# A minibinder against a GGDEF domain-containing protein

The target was a GGDEF domain-containing protein from Campylobacter sputorum.

Target sequence: MRGGGVLSIIILDADNFKCVNDEFGHNVGDNVLIALSNVLKENIRTDDIICRIGGDEFLIICPYTNKSGALKLAKHLLKAINSIKIILGKRNSKKIYWQGSASLGVASSEDNAKSFQDLIKIADIKMYKAKNSGRNCVR

Starting binder: SMAKILKMILEGLFNAFSPEGDEKAKKIYEKYKKKYEKVLEEAEDLSEEEVEKKLDKILFDFLKEIAKNGVSKLKIEFYIKNVQ

Folding the sequences together gives this model.
């Protein structure tokens, strides 16, 4: 049967996004966020829900998805993100690009979560671990 | 604030959720929509923490009930400005 009320979430953070804004400006940073948002929308399932919850943070809500399924989805999303290449600007007549990279954390109601806020907390800790373990990964 | 995030997620879900032709989905939608509306009516008399707790419970239970019954057909994108 279909998970019996199991749901999962993914929190992701675009790697090195602050550097993009700081060096190339807010408008260029917005292009990165638009590209990221589009890739996420194209690669989630019909029942999945995307929310932008911060400047460069996204929340994906995965109803009817256990932890294993959410981890597989998160890895799929990361692979799709890695295909993003966005022109940031030019330096000495040479184009500079943002190569898609993100840190993702997964949480499931199976992780003894008693509330939606518990899911967010667990996923956020995992995303932070991904950032600290070298970025461009899923935890 | 977390209350604002929870409110925006719930609003998005209720606006995008299309239960037409599915009586179980319609009942689930109506049940949680009513609970949400009651919290909004009560909000002035509640602390922000109480509102957060009530909205969290509604969202968590709604998503689990959708998942249990396999009845969600939603893709939702939210833009949340400067809530943090």
């Amino acid at each position: 049967m279909r998970g019996g009320g199991v749901l999962s979430i993914i929190i992701l953070d675009a790697d090195n996004f602050k550097c993009v804004n700081d060096e190339f400006g807010h408008n260029v940073g917005d292009n990165v966020l638009i590209a990221l948002s589009n890739v996420l929308k194209e690669n989630i399932r019909t029942d999945d829900i995307i929310c932008r919850i911060g400047g460069d943070e996204f929340l994906i809500i995965c109803p009817y998805t256990n932890k294993s399924g959410a981890l597989k989805l998160a890895k799929h999303l990361l692979k799709a993100i890695n295909s993003i290449k966005i022109i940031l600007g030019k330096r000495n007549s040479k184009k500079i690009y943002w190569q898609g990279s993100a840190s993702l954390g997964v949480a499931s109601s199976e992780d003894n979560a008693k509330s939606f806020q518990d899911l967010i907390k667990i996923a956020d800790i995992k995303m932070y671990k991904a950032k600290n373990s070298g970025r461009n990964c899923v935890r | 604030s977390m209350a604002k995030i929870l409110k925006m997620i719930l609003e998005g879900l209720f606006n995008a959720f299309s239960p037409e032709g599915d009586e179980k989905a319609k009942k689930i939608y109506e049940k949680y929509k009513k609970k949400y509306e009651k919290v909004l009516e009560e909000a002035e008399d509640l602390s922000e923490e109480e509102v957060e707790k009530k909205l969290d419970k509604i969202l968590f239970d709604f998503l689990k009930e959708i998942a249990k019954n396999g009845v969600s057909k939603l893709k939702i994108e939210f833009y949340i400005k400067n809530v943090q």

Every structure and every change in binding described here came from a computational model judging predicted interfaces, and none was measured.

## Helix 3 and the loop after it

The first candidate, K64Y+K73R, was less likely to bind, by the model, than the starting design, which remained the reference. On binder helix 3, Lys64 had lain against the target's Gly5 and Leu7, whereas tyrosine met Gly4 instead. In the binder's loop, Arg73 turned a faint contact with target Asp47 into a salt bridge. However, binder Phe60 lost target Leu119, and binder Ala67 lost target Gly5. A less well seated helix may have outweighed the new charge pair.

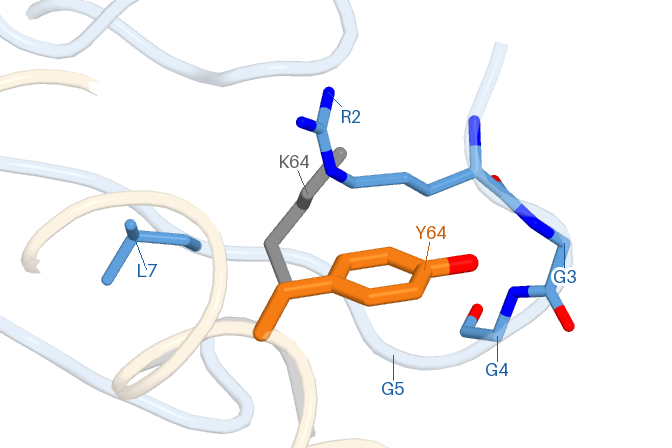
K64Y, with the old side chain in gray, the new one in orange, and target Arg2, Gly3, Gly4, Gly5 and Leu7 in blue. Dashes in these pictures mark polar contacts in a single prediction; the text follows the consensus of the predictions, so the two can differ.

For L59F+L74I, the predicted effect was strongly negative. Leu59 on binder helix 3 had rested against target Phe116, while the loop's Leu74 only grazed target Thr46 and Asp47. The model could not place this candidate reliably, so there were no new contacts to read. Both substitutions kept hydrophobic character, which suggested a problem of shape, perhaps too little room for a ring at position 59.

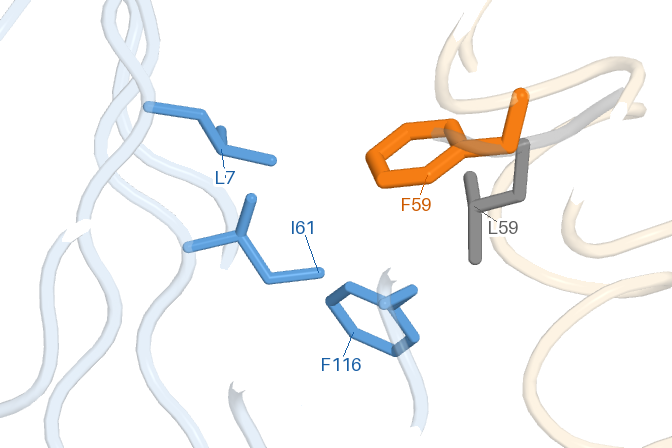
L59F beside target Leu7, Ile61 and Phe116.

L59K+K73R made the binder far less likely to bind, by the model, and again gave no dependable arrangement. Lysine put a charge where binder Leu59 had covered the ring of target Phe116. Burying an unpaired charge is costly and was a plausible cause, although K73R could not be cleared.

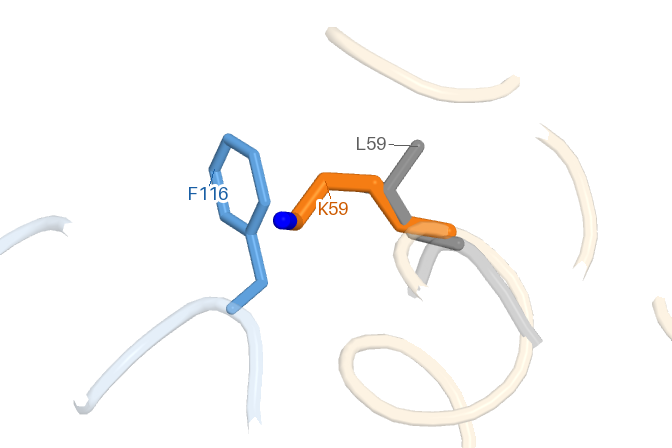
L59K near target Phe116, with the candidate laid onto the reference's pose.

The combination L59Q+A67S+K75V+E77I also had a large negative predicted effect. In the reference, binder Ala67 sat against target Gly5, Pro63 and Tyr64, and binder Lys75 against target Thr46. Binder Glu77 made a hydrogen bond to target Ser37 and a salt bridge to Lys41. The candidate made two nonpolar contact residues polar and removed that charge pair, but with no trustworthy complex the loss could not be apportioned.

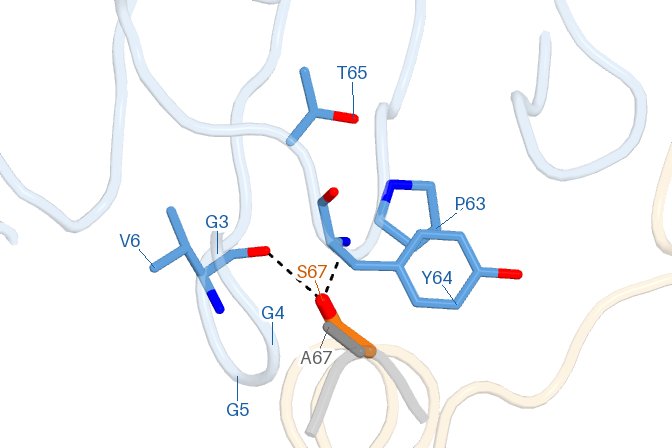
A67S with target Gly5, Pro63, Tyr64 and their neighbours.

## The C-terminal strand

With K81I+N82D, the binder was more likely to bind, by the model, and this candidate became the reference. Neither Lys81 nor Asn82 on the binder's strand had held a steady target contact. Both replacements brushed target Arg52, while binder Ile80 lost its backbone hydrogen bond to that residue. Isoleucine favors strands and aspartate complements a nearby arginine, so either could have helped, but these light contacts did not explain the gain.

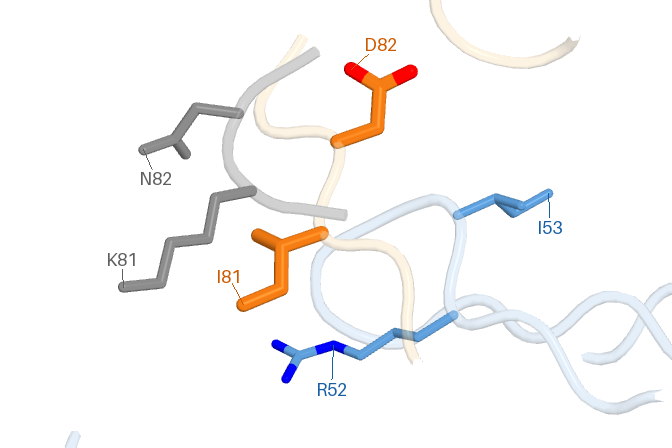
N82D and K81I beside target Arg52 and Ile53.

## Helices 1 and 3 around target Phe116

The predicted effect of L13K+K68L was strongly negative. On binder helix 1, Lys13 still lay against target Ile49, as leucine had. On helix 3, Leu68 settled against target Gly4, where lysine had only skimmed the target's N-terminal residues. Binder Ile5 and Ile9 gained contacts with target Ile53 and Cys51 respectively, but binder Met2 and Asp56 lost contacts with target Gln117. One reading was that a charge beside hydrophobic Ile49 had shifted helix 1.

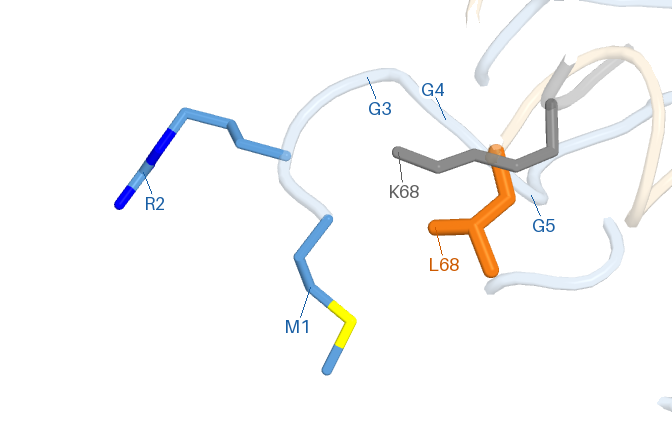
K68L alongside target Met1 through Gly5.

D56F+L59Q+I76F+I81F was far less likely to bind, by the model, which found no convincing placement for it. Binder Asp56 had hydrogen-bonded to the backbone of target Phe116 and Gln117 at the start of a helix, where exposed amides welcome a small acceptor. A phenylalanine side chain cannot play that role. The candidate also made position 59 polar and enlarged binder Ile76 and Ile81, near target Ile49 and Arg52, so several causes were possible.

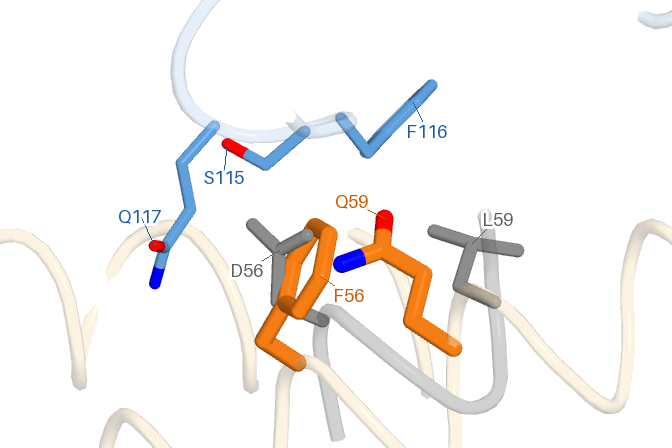
D56F and L59Q with target Ser115, Phe116 and Gln117.

Next came F60L+D82H, whose predicted effect was large and negative. Binder Phe60 had spanned target Leu7, Lys114, Ser115, Phe116 and Leu119, but leucine reached only Ser115 and Phe116. Binder His82 lost the light touch on target Arg52, and binder Asp56 lost some of its hold on target Gln117. An underfilled pocket at position 60 seemed the likeliest explanation, though that substitution was not tested alone.

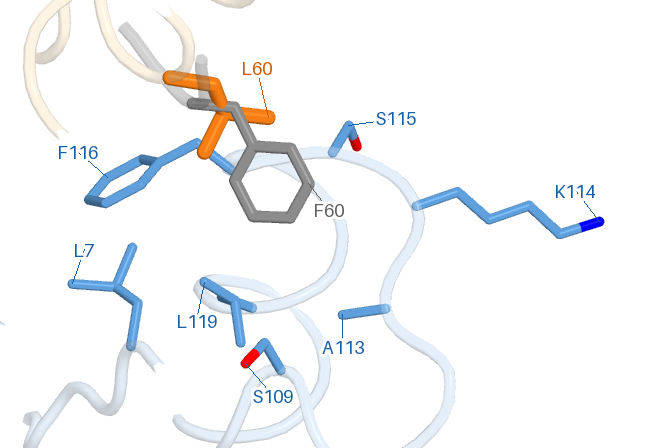
F60L among target Leu7, Ser109, Ala113, Lys114, Ser115, Phe116 and Leu119.

I5M+L6F had a positive predicted effect, and both substitutions joined the reference. On binder helix 1, Leu6 had hardly reached target Phe116 and Gln117, whereas Phe6 lay firmly against both. Binder Met5 just reached target Ile120, where isoleucine had had no steady partner. Binder Glu52 gained a hydrogen bond to target Gln117 as Asp56 gave one up. The longer hydrophobic side chains probably closed a gap between the binder and target helices.

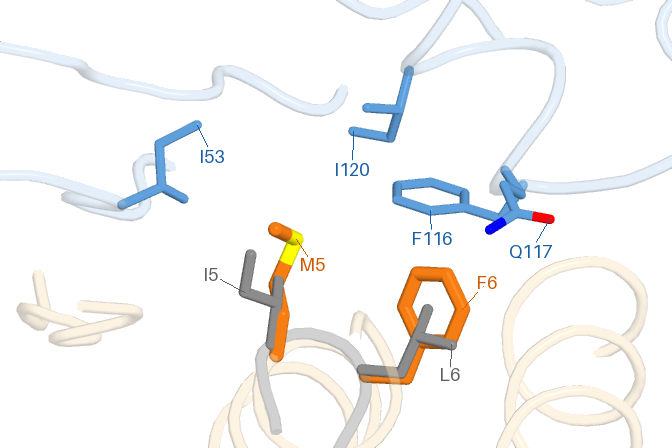
L6F and I5M with target Ile53, Phe116, Gln117 and Ile120.

## The surface around target Ile49 and Pro63

K64M+A67I+K68E+Y79F was about as likely to bind as the reference, by the model, and was not kept. Binder Met64 retained the lysine's contacts with target Gly5 and Leu7, Ile67 added target Leu7 to the alanine's contacts, and Phe79 closed onto target Ile49. Against that, binder position 68 lost target Gly4 and binder Leu63 lost target Ile61. Gains and losses may have cancelled.

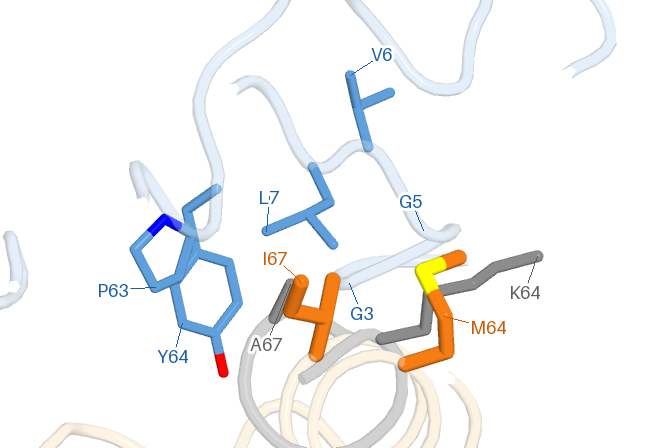
A67I and K64M with target Gly5, Leu7, Pro63, Tyr64 and nearby residues.

The predicted effect of M2L+Y79F was neutral, so the reference stood. Binder Leu2 kept the methionine's contact with target Gln117 but not with Ile120. Binder Tyr79 had only skimmed target Ile49, Ile50 and Arg52, and phenylalanine skimmed Ile50 alone. Neither the methionine's reach nor the tyrosine's hydroxyl appeared essential.

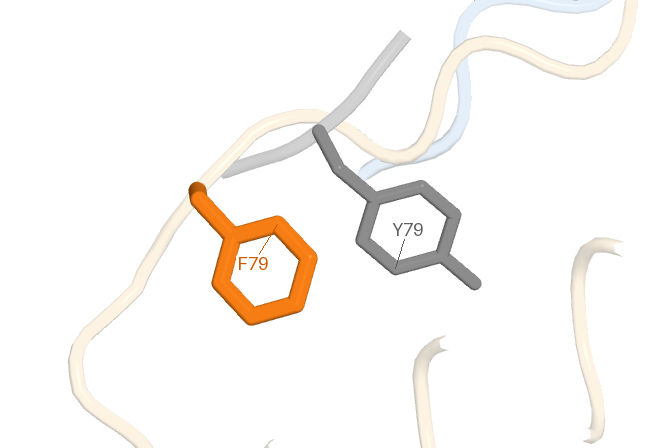
Y79F, with the old binder laid onto the new pose and no target residue close enough to draw.

L13M+L74Y left predicted binding essentially unchanged and was set aside. Binder Met13 covered target Ile49 as leucine had, while Tyr74 gave up marginal contacts with target Thr46 and Asp47. Compared with the earlier lysine, methionine suggested that position 13 could accept a different shape if it stayed hydrophobic.

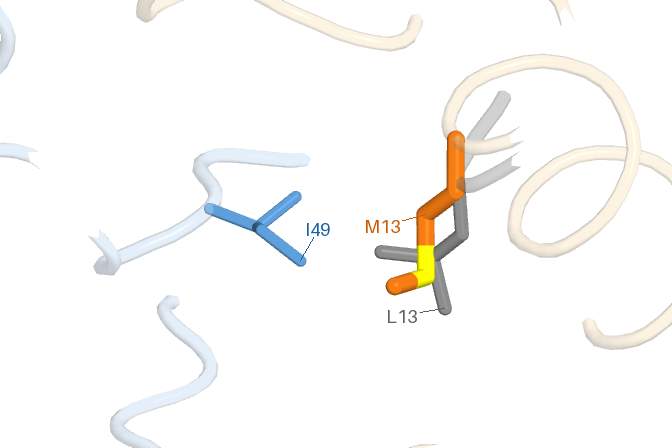
L13M next to target Ile49.

Nor did L74I+Y79F appreciably alter predicted binding, and the reference stayed. Binder Ile74 remained at the fringe of target Thr46 and Asp47. This time binder Phe79 met target Ile49 and Cys51 and made a backbone hydrogen bond with Arg52, yet the extra contacts brought no evident benefit. Tolerance of L74I here pointed to L59F as the probable liability in their earlier pairing.

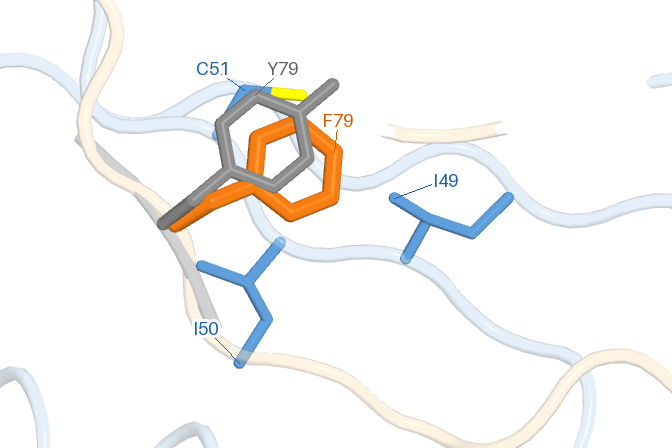
Y79F with target Ile49, Ile50 and Cys51.

## Along helix 3 and into the loop

D56S+K64M+A67I+S72F was more likely to bind, by the model, and became the reference. Binder Ser56 kept the aspartate's hydrogen bonds to the backbone of target Phe116 and Gln117, adding one to Ser115 and a backbone-to-backbone bond with Phe116. Where binder Ser72 had only grazed target Asp47, Phe72 lay across Asp47, Pro63 and Tyr64, and its backbone hydrogen-bonded to that tyrosine. Binder Met64 met target Leu7 and Ser109, and Ile67 again reached Leu7.

Elsewhere, binder Phe60 exchanged target Leu7 for Ala113, Leu74 gained target Ile49, and Leu63 lost target Ile61. Because K64M and A67I had already appeared in a neutral candidate, D56S and S72F were the more plausible sources of the gain, but no substitution was isolated.

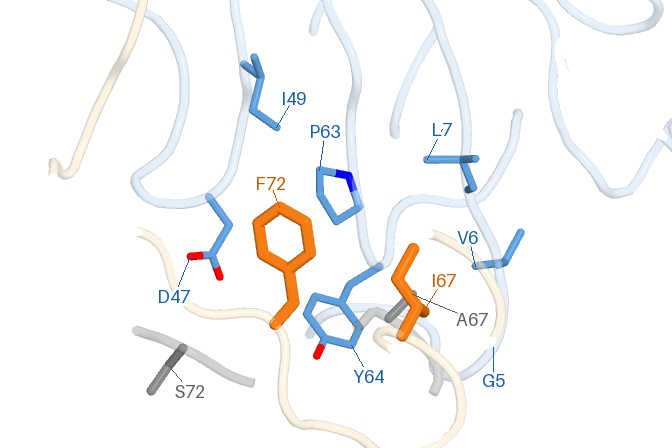
A67I and S72F with target Gly5, Val6, Leu7, Asp47, Ile49, Pro63 and Tyr64.

For L13D+K53M, the predicted effect was strongly negative, and the binder's position became uncertain. In the reference, binder Leu13 and Lys53 made only glancing contacts with target Ile49 and Gln117 respectively, too little to explain so large a loss. As with lysine, a charge at position 13 may have been poorly accommodated, either beside the target or within the binder's own fold.

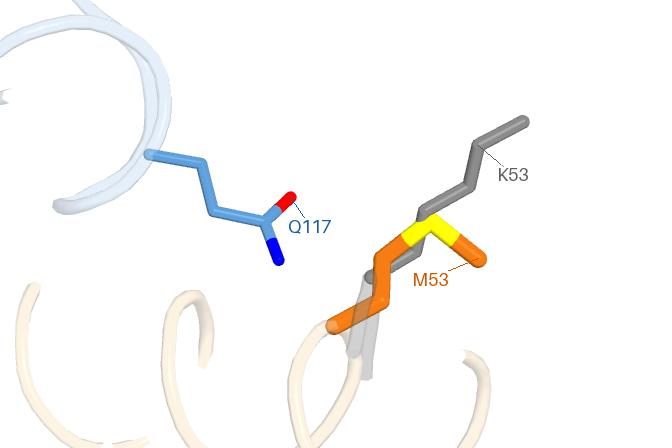
K53M beside target Gln117.

S56L+F72Q was much less likely to bind, by the model, and yielded no reliable complex. Leucine removed the hydroxyl of binder Ser56 and added bulk beside target Ser115, Phe116 and Gln117, echoing the earlier phenylalanine there. Glutamine removed the binder ring that had covered target Pro63 and Tyr64. Either change could have been responsible.

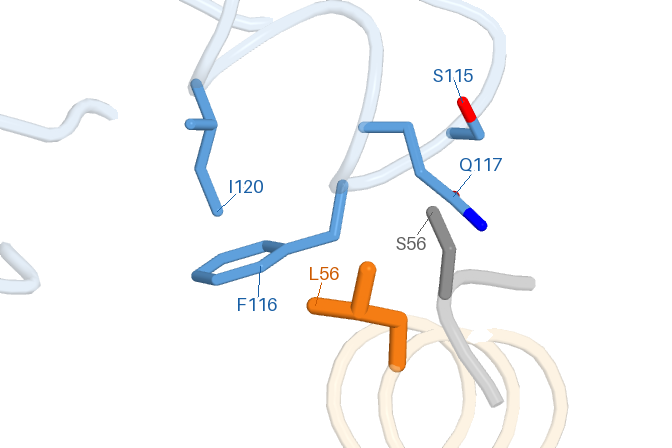
S56L with target Ser115, Phe116, Gln117 and Ile120.

M64F+F72L had a negative predicted effect and was not kept. Binder Phe64 added target Gly5 and Val6 to the methionine's contacts, while Leu72 retained the ring's neighbours but lost the hydrogen bond to target Tyr64. Binder Ser56 also lost its backbone-to-backbone bond with target Phe116, and Phe60 lost target Ser109 and Ala113. Both aromatic residues tried at position 64 thus coincided with lost Phe60 contacts, suggesting that a ring there displaced helix 3.

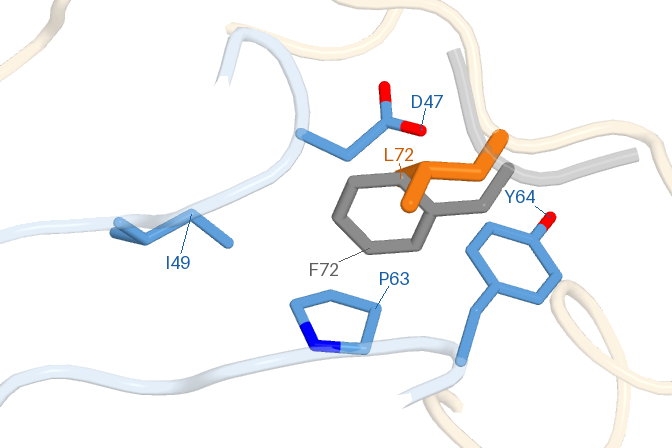
F72L with target Asp47, Ile49, Pro63 and Tyr64.

## The interface as a whole

The best design carried I5M+L6F+D56S+K64M+A67I+S72F+K81I+N82D. It was far more likely to bind than the start, by the model, and its interface was predicted with confidence.

Final binder: SMAKMFKMILEGLFNAFSPEGDEKAKKIYEKYKKKYEKVLEEAEDLSEEEVEKKLSKILFDFLMEIIKNGVFKLKIEFYIIDVQ

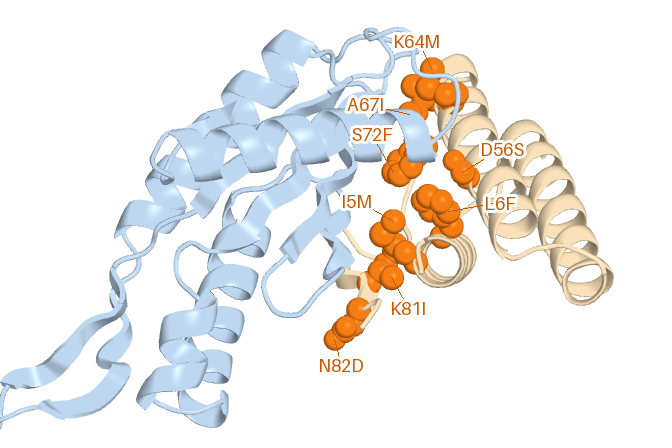
The whole final complex, with the target in pale blue, the binder in pale orange, and side chains that differ from the start as orange spheres.

The predictions favored a hydrophobic cluster around target Phe116, formed by binder Phe6, Leu59, Phe60 and Leu63, with Met2 and Met5 extending it to target Ile120. Beside that cluster, they favored a small hydrogen-bonding residue at binder position 56, serine or aspartate, facing the backbone of target Phe116 and Gln117.

A second patch, around target Leu7, Pro63 and Tyr64, suited binder Met64, Ile67 and Phe72 together: a flexible chain, a branched one and a ring. At the binder's C-terminus, Tyr79, Ile81 and Val83 made backbone hydrogen bonds with the target strand at Ile50 and Arg52, and the Ile81 side chain covered target Ile49 and Cys51. Binder positions 2, 13, 74 and 79 tolerated the hydrophobic or aromatic exchanges tried.

The liabilities were inferred from combined substitutions. With that caveat, the predictions favored keeping leucine at binder position 59 and phenylalanine at 60 and 72, and avoiding a charge at 13, a bulky hydrophobic residue at 56 or an aromatic ring at 64.